# Minibinder mutations at the surface of a UspA domain

The target is a UspA domain-containing protein, a member of the universal stress protein family. Its binding site combines the exposed edge of a β-sheet with neighbouring helices and loops.

Target sequence: MSILVGYVPTPVGEAAVRAAVEEASLREEPLLVVNSVREGALADPTVASDDDLRRVTDAAAAAGVDCTVLQPSHRSDLAEEILDLAREHDVSRIVIGLRQRTQVGKFIMGSHAQRILLQADRPVLAVKAPDAHL

Starting sequence of the 79-residue minibinder: EEEEELEALYKSPSYYDTAEQIADNLFDDYRKEKGIKEDDPGYEKIKKPFVAYQIREILKKFKRNGIYVLADGEKPLLR

A model of the two together, with the target as the first chain:
């Protein structure tokens, strides 16, 4: 069984990957890193570069974790794609990043993270990180 | 025993704030479907019990399904 992490090249996505690598190391399970690309979206800042992905795979290797990277495209719903990949690969758990709420109480958690938390049929590790610089 | 673990999640800022954010979003969807506006009389009388109920149900789901919520650098309360 493997651990799936939803990755974006942002501070919250990097926090999610750090937690996922640690979890995979502790459980002695391989890591599946998913950076899903919205179909037809060019210049999308959520798309990981080759350098971003190399940094992630190097971190996994340093921790002795076998790592596979997927960059699938999705048409409409990132959360559905993450949940489908988790089922397809029969992952033991899903790791996602959660952007913290601001002091004004307005919601800034992405609708995809919410759907994953509510709809997952397997364990989820949700890692909160500040939206501001770390 | 389950009640004690649920109470621990209720007191954890990471879990509670996450459940509250989801509950707020669920209420926002509900009120828009029902045509309830934020400036309507009795808005808070509708919102408060809805959100309180949803927070508890979400925390139960977190416990039941093994959902862990951490701040960066924290370890899970329930491992």
């Amino acid at each position: 069984m493997s651990i799936l992490v939803g990755y974006v090249p942002t501070p919250v996505g990097e926090a999610a990957v750090r937690a996922a690598v640690e979890e995979a190391s502790l459980r002695e399970e391989p890591l599946l890193v998913v950076n899903s690309v919205r179909e037809g979206a060019l210049a999308d800042p959520t798309v990981a570069s080759d350098d971003d992905l190399r940094r992630v795979t190097d971190a996994a290797a340093a921790a002795g974790v076998d790592c596979t990277v997927l960059q699938p495209s999705h048409r409409s719903d990132l959360a559905e794609e993450i949940l489908d990949l988790a089922r397809e690969h029969d992952v033991s758990r899903i790791v996602i990043g959660l952007r913290q709420r601001t002091q004004v109480g307005k919601f800034i958690m992405g609708s995809h993270a919410q759907r994953i938390l509510l709809q997952a049929d397997r364990p989820v590790l949700a890692v909160k990180a500040p939206d501001a610089h770390l | 025993e389950e009640e004690e673990e649920l109470e621990a999640l209720y007191k954890s800022p990471s879990y509670y704030d996450t459940a509250e954010q989801i509950a707020d979003n669920l209420f926002d969807d509900y009120r828009k479907e029902k045509g309830i506006k934020e400036d309507d009389p009795g808005y808070e009388k509708i919102k408060k019990p809805f959100v309180a109920y949803q927070i508890r149900e979400i925390l139960k789901k977190f416990k039941r399904n093994g959902i862990y919520v951490l701040a960066d650098g924290e370890k899970p309360l329930l491992r």

Every structure and outcome described here is a model's prediction, and none comes from an experiment.

In the starting design, binder residues 66 to 72, a short strand and its flanks, form backbone hydrogen bonds with target Val124, Ala126 and Lys128. The binder's second helix rests on target Met109, Gln114, Leu117 and Leu118, while the loop after its strand meets target Arg18 and Glu22. Each trial is compared with the parent sequence, meaning the best design up to that point.

## The second helix, the strand and its trailing loop

Problem 1. What does Asp72Leu do in the loop after the binder's strand?

Solution. Asp72Leu is expected to leave affinity about the same and is not kept. Leucine retains the backbone hydrogen bond with target Lys128 but loses aspartate's packing on target Ala15 and salt bridge with Arg18. Those side-chain contacts therefore seem dispensable.

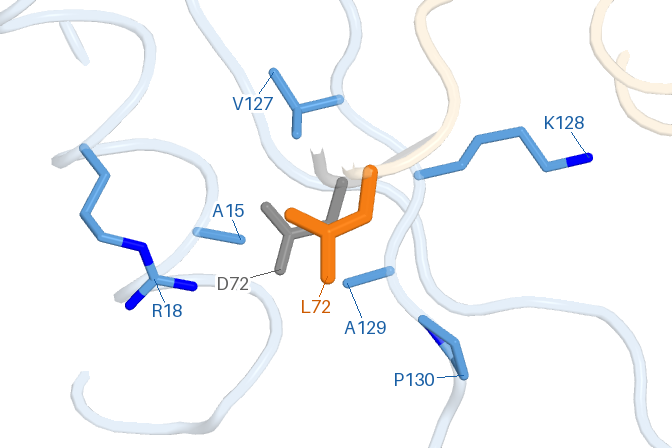
Asp72Leu is shown with the old side chain in gray, the new one in orange and target residues, including Ala15, Arg18 and Lys128, in blue. Here and below, any dashes link polar atoms that lie close in one sampled model; a bond that most other predictions lack is treated as absent in the text.

Problem 2. How does Ile22Leu fare in the binder's second helix?

Solution. The modelled interface holds steady with Ile22Leu, and the parent sequence stays. Both isomers lie against target Met109, Gln114 and Leu117, although only isoleucine reaches Leu118. This largely nonpolar patch appears to accept either shape.

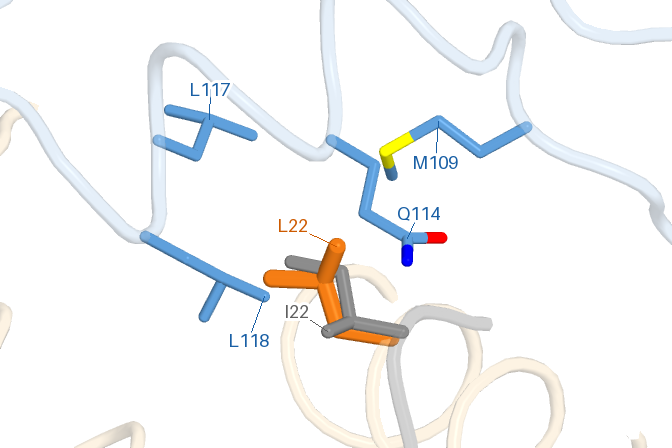
Ile22Leu is shown with target Met109, Gln114, Leu117 and Leu118.

Problem 3. What follows from combining Gln21Arg and Leu26Ala in that helix?

Solution. Gln21Arg with Leu26Ala is expected to bind about as well as before, and neither is retained. Arginine keeps glutamine's contact with target Met109, while also resting on Phe107 and hydrogen bonding to its backbone. Alanine loses leucine's faint contact with target Gln114, and binder Asp17 gains a salt bridge with target Lys128. Added contacts need not bring a net benefit.

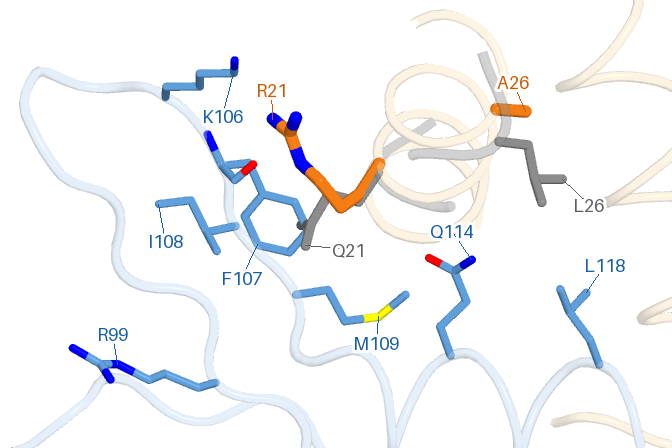
Gln21Arg and Leu26Ala appear near target Phe107, Met109 and Gln114.

Problem 4. How does the binder's strand respond to Leu70Asp?

Solution. Leu70Asp leaves expected affinity essentially unchanged and is set aside. Leucine's packing on target Leu125 disappears, but the backbone hydrogen bonds with target Ala126 and Lys128 persist. That pairing may be enough to hold the strand.

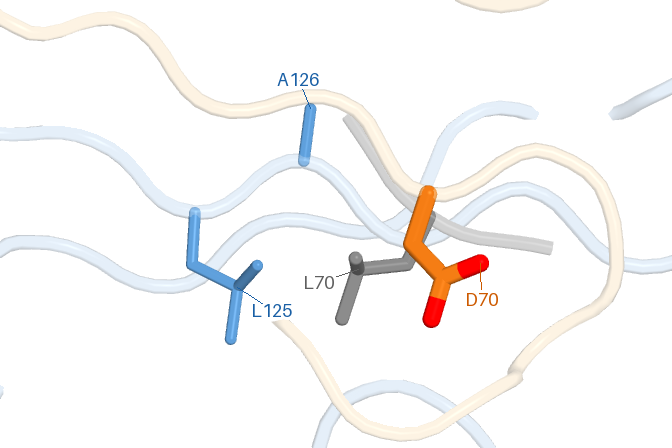
Leu70Asp is drawn beside target Leu125 and Ala126.

Problem 5. What happens with Leu70Ile in the strand and Arg79Lys at the binder's C-terminus?

Solution. The design with Leu70Ile and Arg79Lys is expected to be a stronger binder and becomes the parent sequence. Isoleucine preserves leucine's backbone bonds and contact with target Leu125, and also reaches Val127. Neither residue at binder position 79 makes a lasting target contact here. β-branched side chains suit strands, which offers a plausible explanation, but the trial does not separate the mutations.

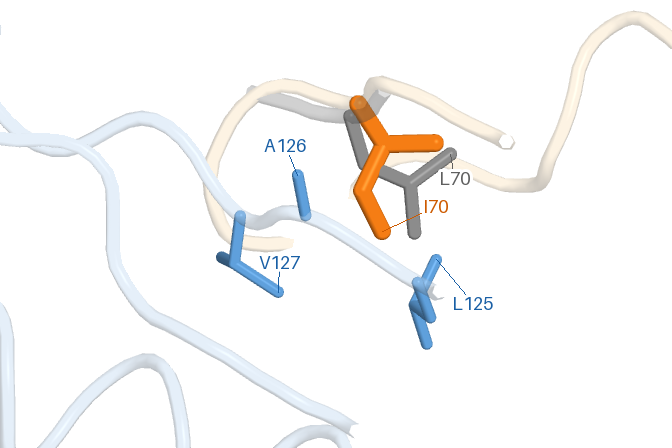
Leu70Ile is shown against target Leu125, Ala126 and Val127.

## The sheet edge and the neighbouring charged helix

Problem 6. What is the effect of Ile67Trp at the start of the binder's strand?

Solution. Ile67Trp is expected to reduce affinity and is dropped. Tryptophan keeps isoleucine's contact with target Val124 and extends to Leu117, while binder Tyr68 gains packing on target Leu125. These additions do not explain the decline, though the bulky ring may fit less comfortably than a compact, β-branched side chain.

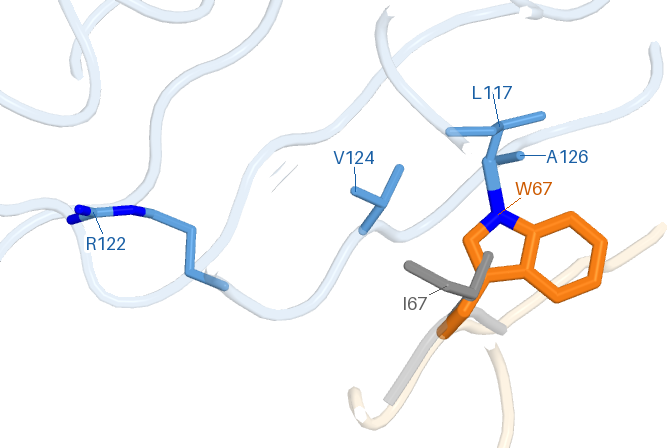
Ile67Trp appears with target Leu117, Arg122, Val124 and Ala126.

Problem 7. Does Lys75Leu, in the binder's trailing loop, alter predicted binding?

Solution. Lys75Leu is expected to make little difference, so lysine stays. Its salt bridge with target Glu22 gives way to a glancing contact from leucine. Water competes for charged groups, which may be why this ion pair seems to contribute little.

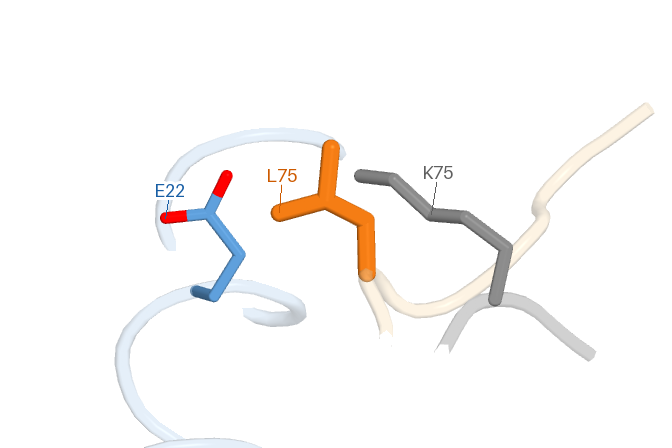
Lys75Leu is drawn opposite target Glu22.

Problem 8. How does the binder fare with Leu26His in its second helix and Asp72Trp in its loop?

Solution. The modelled interface deteriorates with Leu26His and Asp72Trp, and both are discarded. Histidine grazes target Gln114, as leucine does, and also Leu118. Tryptophan keeps the backbone bond with target Lys128 but trades aspartate's contacts with Ala15 and Arg18 for packing on Pro130. The salt bridge from binder Lys75 to target Glu22 also disappears. The large ring may disturb the loop, although histidine could share responsibility.

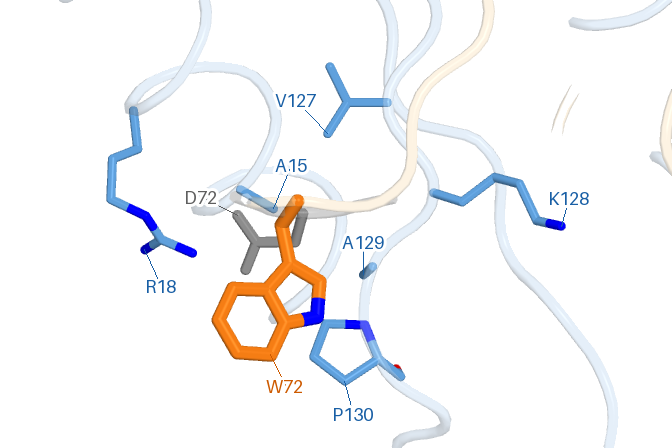
Asp72Trp is shown among target Ala15, Arg18, Lys128 and Pro130.

Problem 9. What does Val69Ile do in the middle of the binder's strand?

Solution. Val69Ile is expected to give a comparable binder and is not adopted. Valine and isoleucine both rest on target Lys128. Both are nonpolar and β-branched, and the extra carbon finds no new partner.

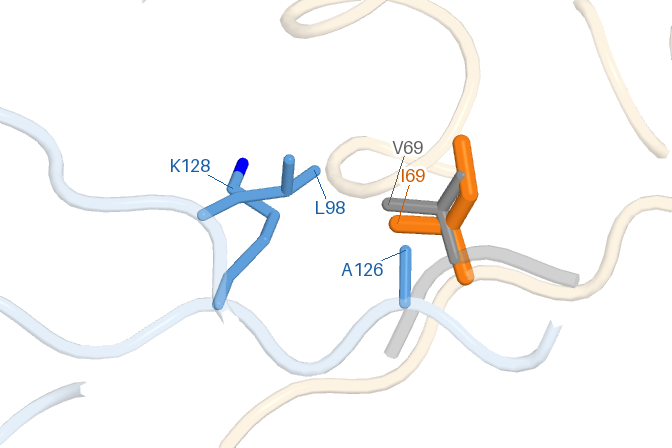
Val69Ile appears beside target Leu98, Ala126 and Lys128.

Problem 10. What does Val69Arg do at the same position?

Solution. The Val69Arg variant is expected to be a weaker binder, so valine remains. The binder shifts, and residue 69 leaves target Lys128 to lie on Leu125 and form a backbone bond with Ala126. Binder Tyr68 and Ile70 lose their backbone bonds with that alanine, and Ile70 also leaves target Leu125. New contacts form from binder Ile67 to target Leu117 and from binder Tyr68 to target Glu23 and Arg93, but apparently do not compensate. A positive charge beside target Lys128 may be what upsets the strand pairing.

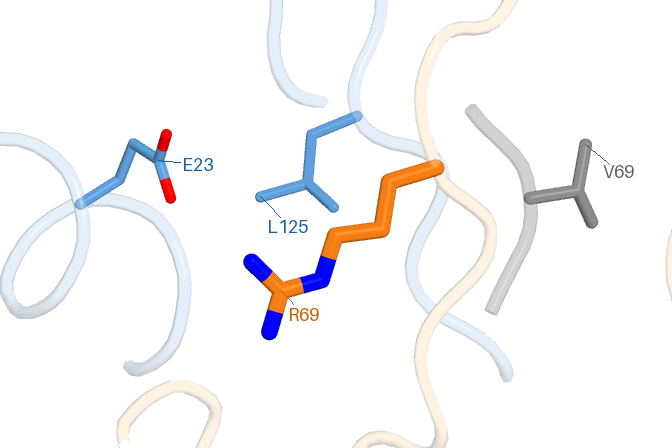
Val69Arg is shown near target Glu23 and Leu125, with the old binder superimposed on the new pose.

Problem 11. What results from pairing Asp72Trp with Lys75Asn in the binder's loop?

Solution. Together, Asp72Trp and Lys75Asn are expected to reduce affinity, and the parent sequence stands. Tryptophan lies against target Ala15 and Arg18 and keeps the backbone bond with Lys128, while asparagine has no stable target contact. The salt bridges to target Arg18 and Glu22 are both gone. Each is dispensable alone in the leucine variants, so their joint loss or tryptophan's bulk may be the cause.

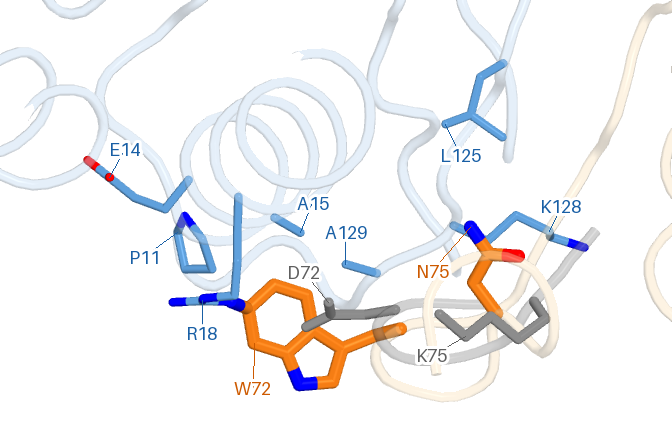
Asp72Trp and Lys75Asn appear with target residues including Ala15, Arg18 and Lys128.

## Side chains on and around the paired strands

Problem 12. How do Asp17Tyr in the binder's second helix and Ala71Glu in its strand affect the design?

Solution. With Asp17Tyr and Ala71Glu, the modelled interface is about as good as before, and neither is kept. Aspartate brushes target Phe107 and Lys128, whereas tyrosine brushes only Phe107. Glutamate replaces alanine's light contacts with packing and a salt bridge on target Lys128, but binder Lys75 loses its bridge to target Glu22. The gain and loss may offset each other.

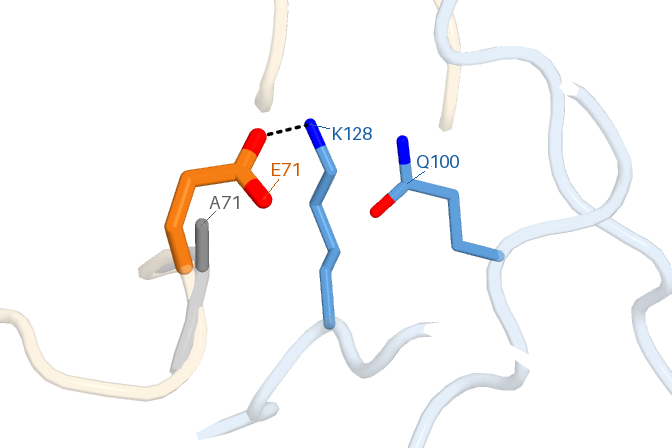
Ala71Glu is drawn with target Gln100 and Lys128.

Problem 13. What comes of Lys61Thr in the binder's third helix?

Solution. Lys61Thr has no clear effect on expected affinity and is not carried forward. Lysine leans on target Leu118 and hydrogen bonds to its backbone, while threonine makes no persistent contact. These interactions seem to add little overall, perhaps because ordering a flexible lysine has a cost.

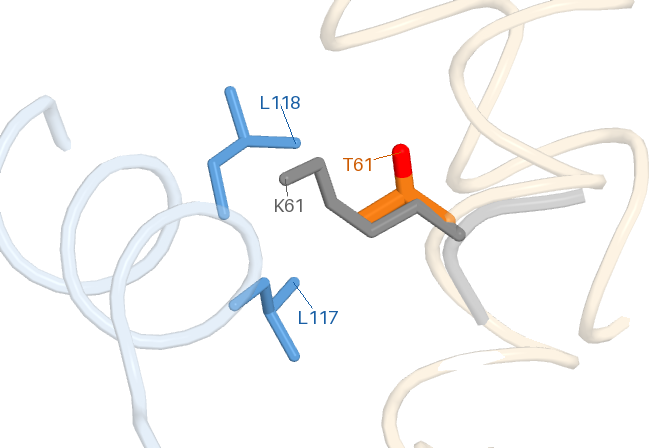
Lys61Thr is shown near target Leu117 and Leu118.

Problem 14. How does Ala71Asn fare at the end of the binder's strand?

Solution. Ala71Asn is expected to leave binding much as it is, so alanine stays. Both residues only skim target Val127 and Lys128, and asparagine also skims Gln100. Its amide finds no steady hydrogen-bond partner on the target.

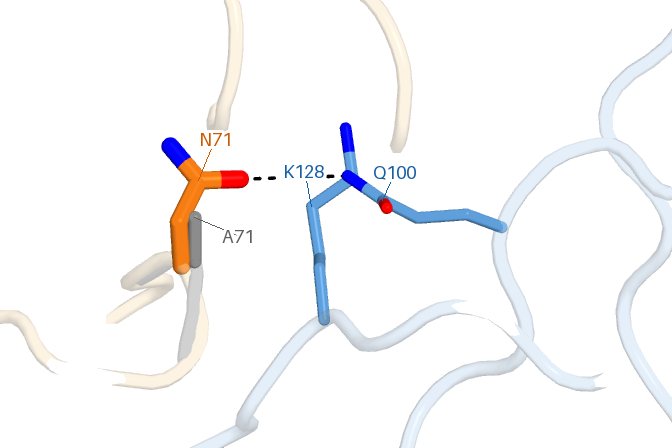
Ala71Asn appears alongside target Gln100 and Lys128.

Problem 15. What happens when Tyr68Phe removes a hydroxyl group from the binder's strand?

Solution. The modelled interface neither improves nor deteriorates appreciably with Tyr68Phe, and tyrosine is retained. Either residue forms backbone hydrogen bonds with target Val124 and Ala126, for which the side-chain hydroxyl appears unnecessary.

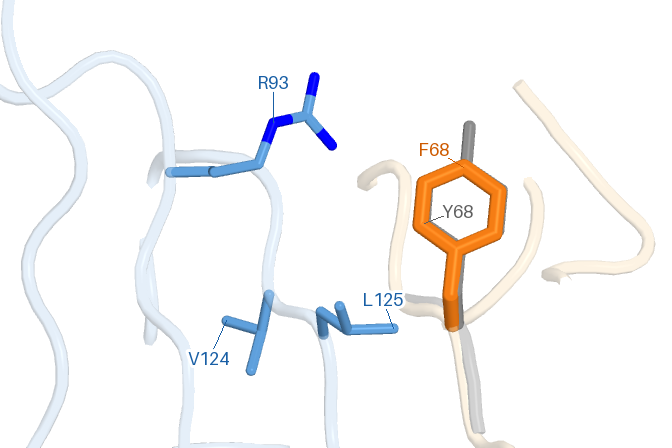
Tyr68Phe is shown with target Arg93, Val124 and Leu125.

## The binder's helices and C-terminal segment

Problem 16. What is the effect of Gln21Ala in the binder's second helix?

Solution. Gln21Ala is expected to enhance affinity and joins the parent sequence. Like the glutamine it replaces, alanine sits against target Phe107 and Met109. Binder Asn25 gains a hydrogen bond to the backbone of target Met109, and binder Tyr68 gains packing on target Leu125. Alanine favors helices and may let this one settle against the nonpolar target loop. Arginine is tolerated here in trial 3, however, so small size does not look essential.

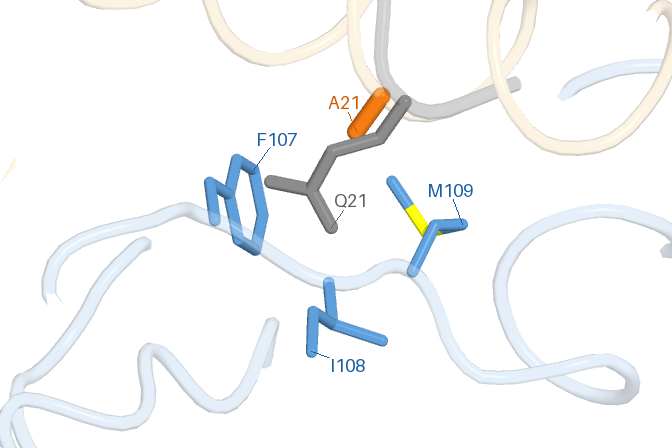
Gln21Ala is drawn against target Phe107, Ile108 and Met109.

Problem 17. What does Tyr30Phe do farther along the same helix?

Solution. The Tyr30Phe variant is expected to be a similar binder and is set aside. Neither ring engages the target consistently, so removing the hydroxyl breaks no steady bond across the interface.

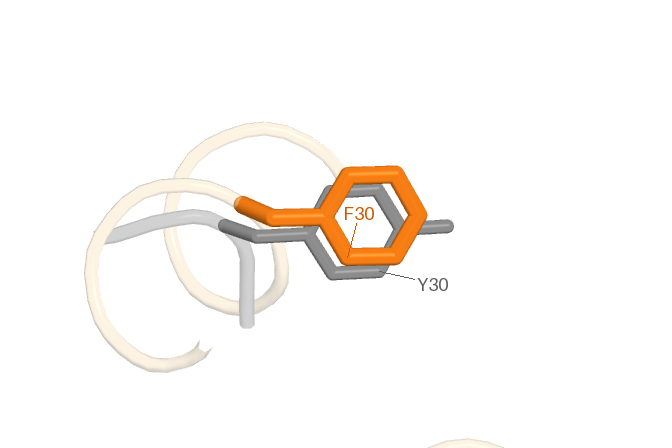
Tyr30Phe is shown with no target residue close enough to draw.

Problem 18. How does the design respond to Lys63Ile in the binder's third helix?

Solution. The modelled interface improves with Lys63Ile, which enters the parent sequence. Neither residue holds a target contact. Elsewhere, binder Asp24 loses a salt bridge with target Lys106, and binder Tyr68 loses its packing on target Leu125. The contacts do not explain the gain, and an effect on the binder's own fold is only a possibility.

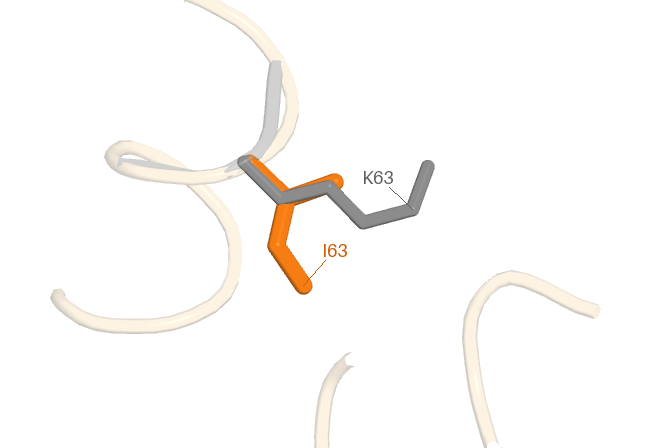
Lys63Ile appears without target residues, as none lies near enough.

Problem 19. What follows from Ile70Ala in the binder's strand together with Lys79Arg at its C-terminus?

Solution. Ile70Ala with Lys79Arg is expected to leave affinity about level, and the parent sequence is unchanged. Alanine gives up isoleucine's packing on target Leu125 and Val127 but keeps the backbone bonds with Ala126 and Lys128. The backbone of binder Lys79 hydrogen bonds to target Arg27, which binder Arg79 only grazes. As in trial 4, backbone pairing may suffice, a reason for caution in crediting the gain in trial 5 to isoleucine's packing.

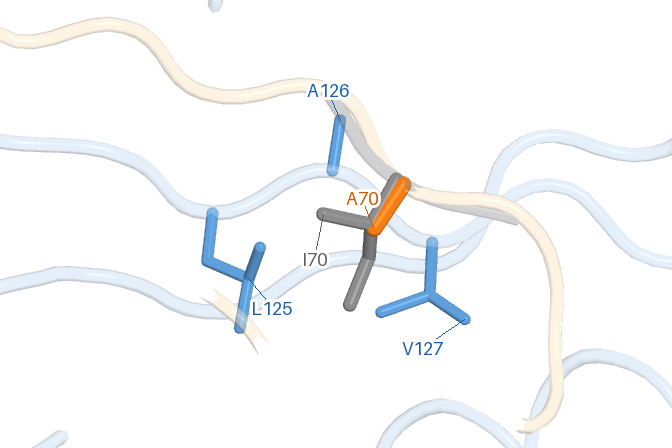
Ile70Ala is shown beside target Leu125, Ala126 and Val127.

## The whole interface

The best design overall carries Gln21Ala, Lys63Ile, Leu70Ile and Arg79Lys. It is expected to be a much stronger binder than the starting design, and its interface is predicted with confidence.

Final sequence: EEEEELEALYKSPSYYDTAEAIADNLFDDYRKEKGIKEDDPGYEKIKKPFVAYQIREILKKFIRNGIYVIADGEKPLLK

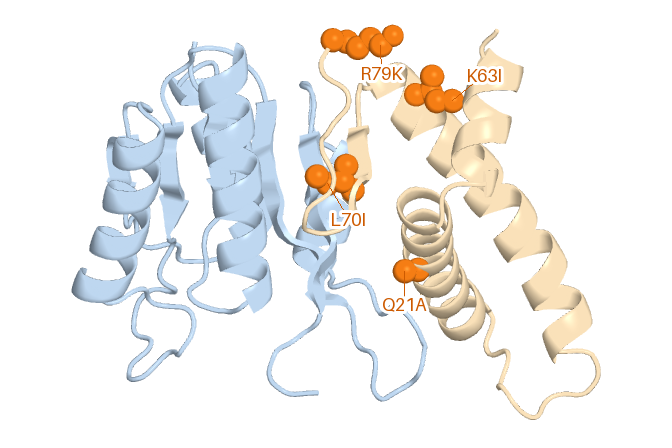
The final complex is shown with the target in pale blue, the binder in pale orange and the side chains that differ from the start as orange spheres.

The predictions favor a binder that extends the target's sheet, with the backbones of binder Gly66, Tyr68, Ile70 and Asp72 paired to target Val124, Ala126 and Lys128. Compact, β-branched side chains suit this strand: isoleucine at binder position 67, and valine or isoleucine at 69. Position 68 accepts tyrosine or phenylalanine. Isoleucine at 70 covers target Leu125 and Val127, although that position is permissive.

On the binder's second helix, the models favor alanine at 21 against target Phe107 and Met109, and accept isoleucine or leucine at 22, with binder Asn25 supplying hydrogen bonds. Away from the contact surface, they prefer isoleucine to lysine at binder position 63. The binder's tail also lies on target Leu125, Glu23, Leu26 and Arg27 through its own Pro76 and Leu78, which these trials leave untested.

The salt bridges from binder Asp72 and Lys75 each appear replaceable, but both variants that lose them together, each carrying Trp72 and another mutation, are expected to bind more weakly. The predictions therefore favor avoiding those combinations, along with tryptophan at binder position 67 and arginine at 69, and keeping the strand's backbone pairing intact.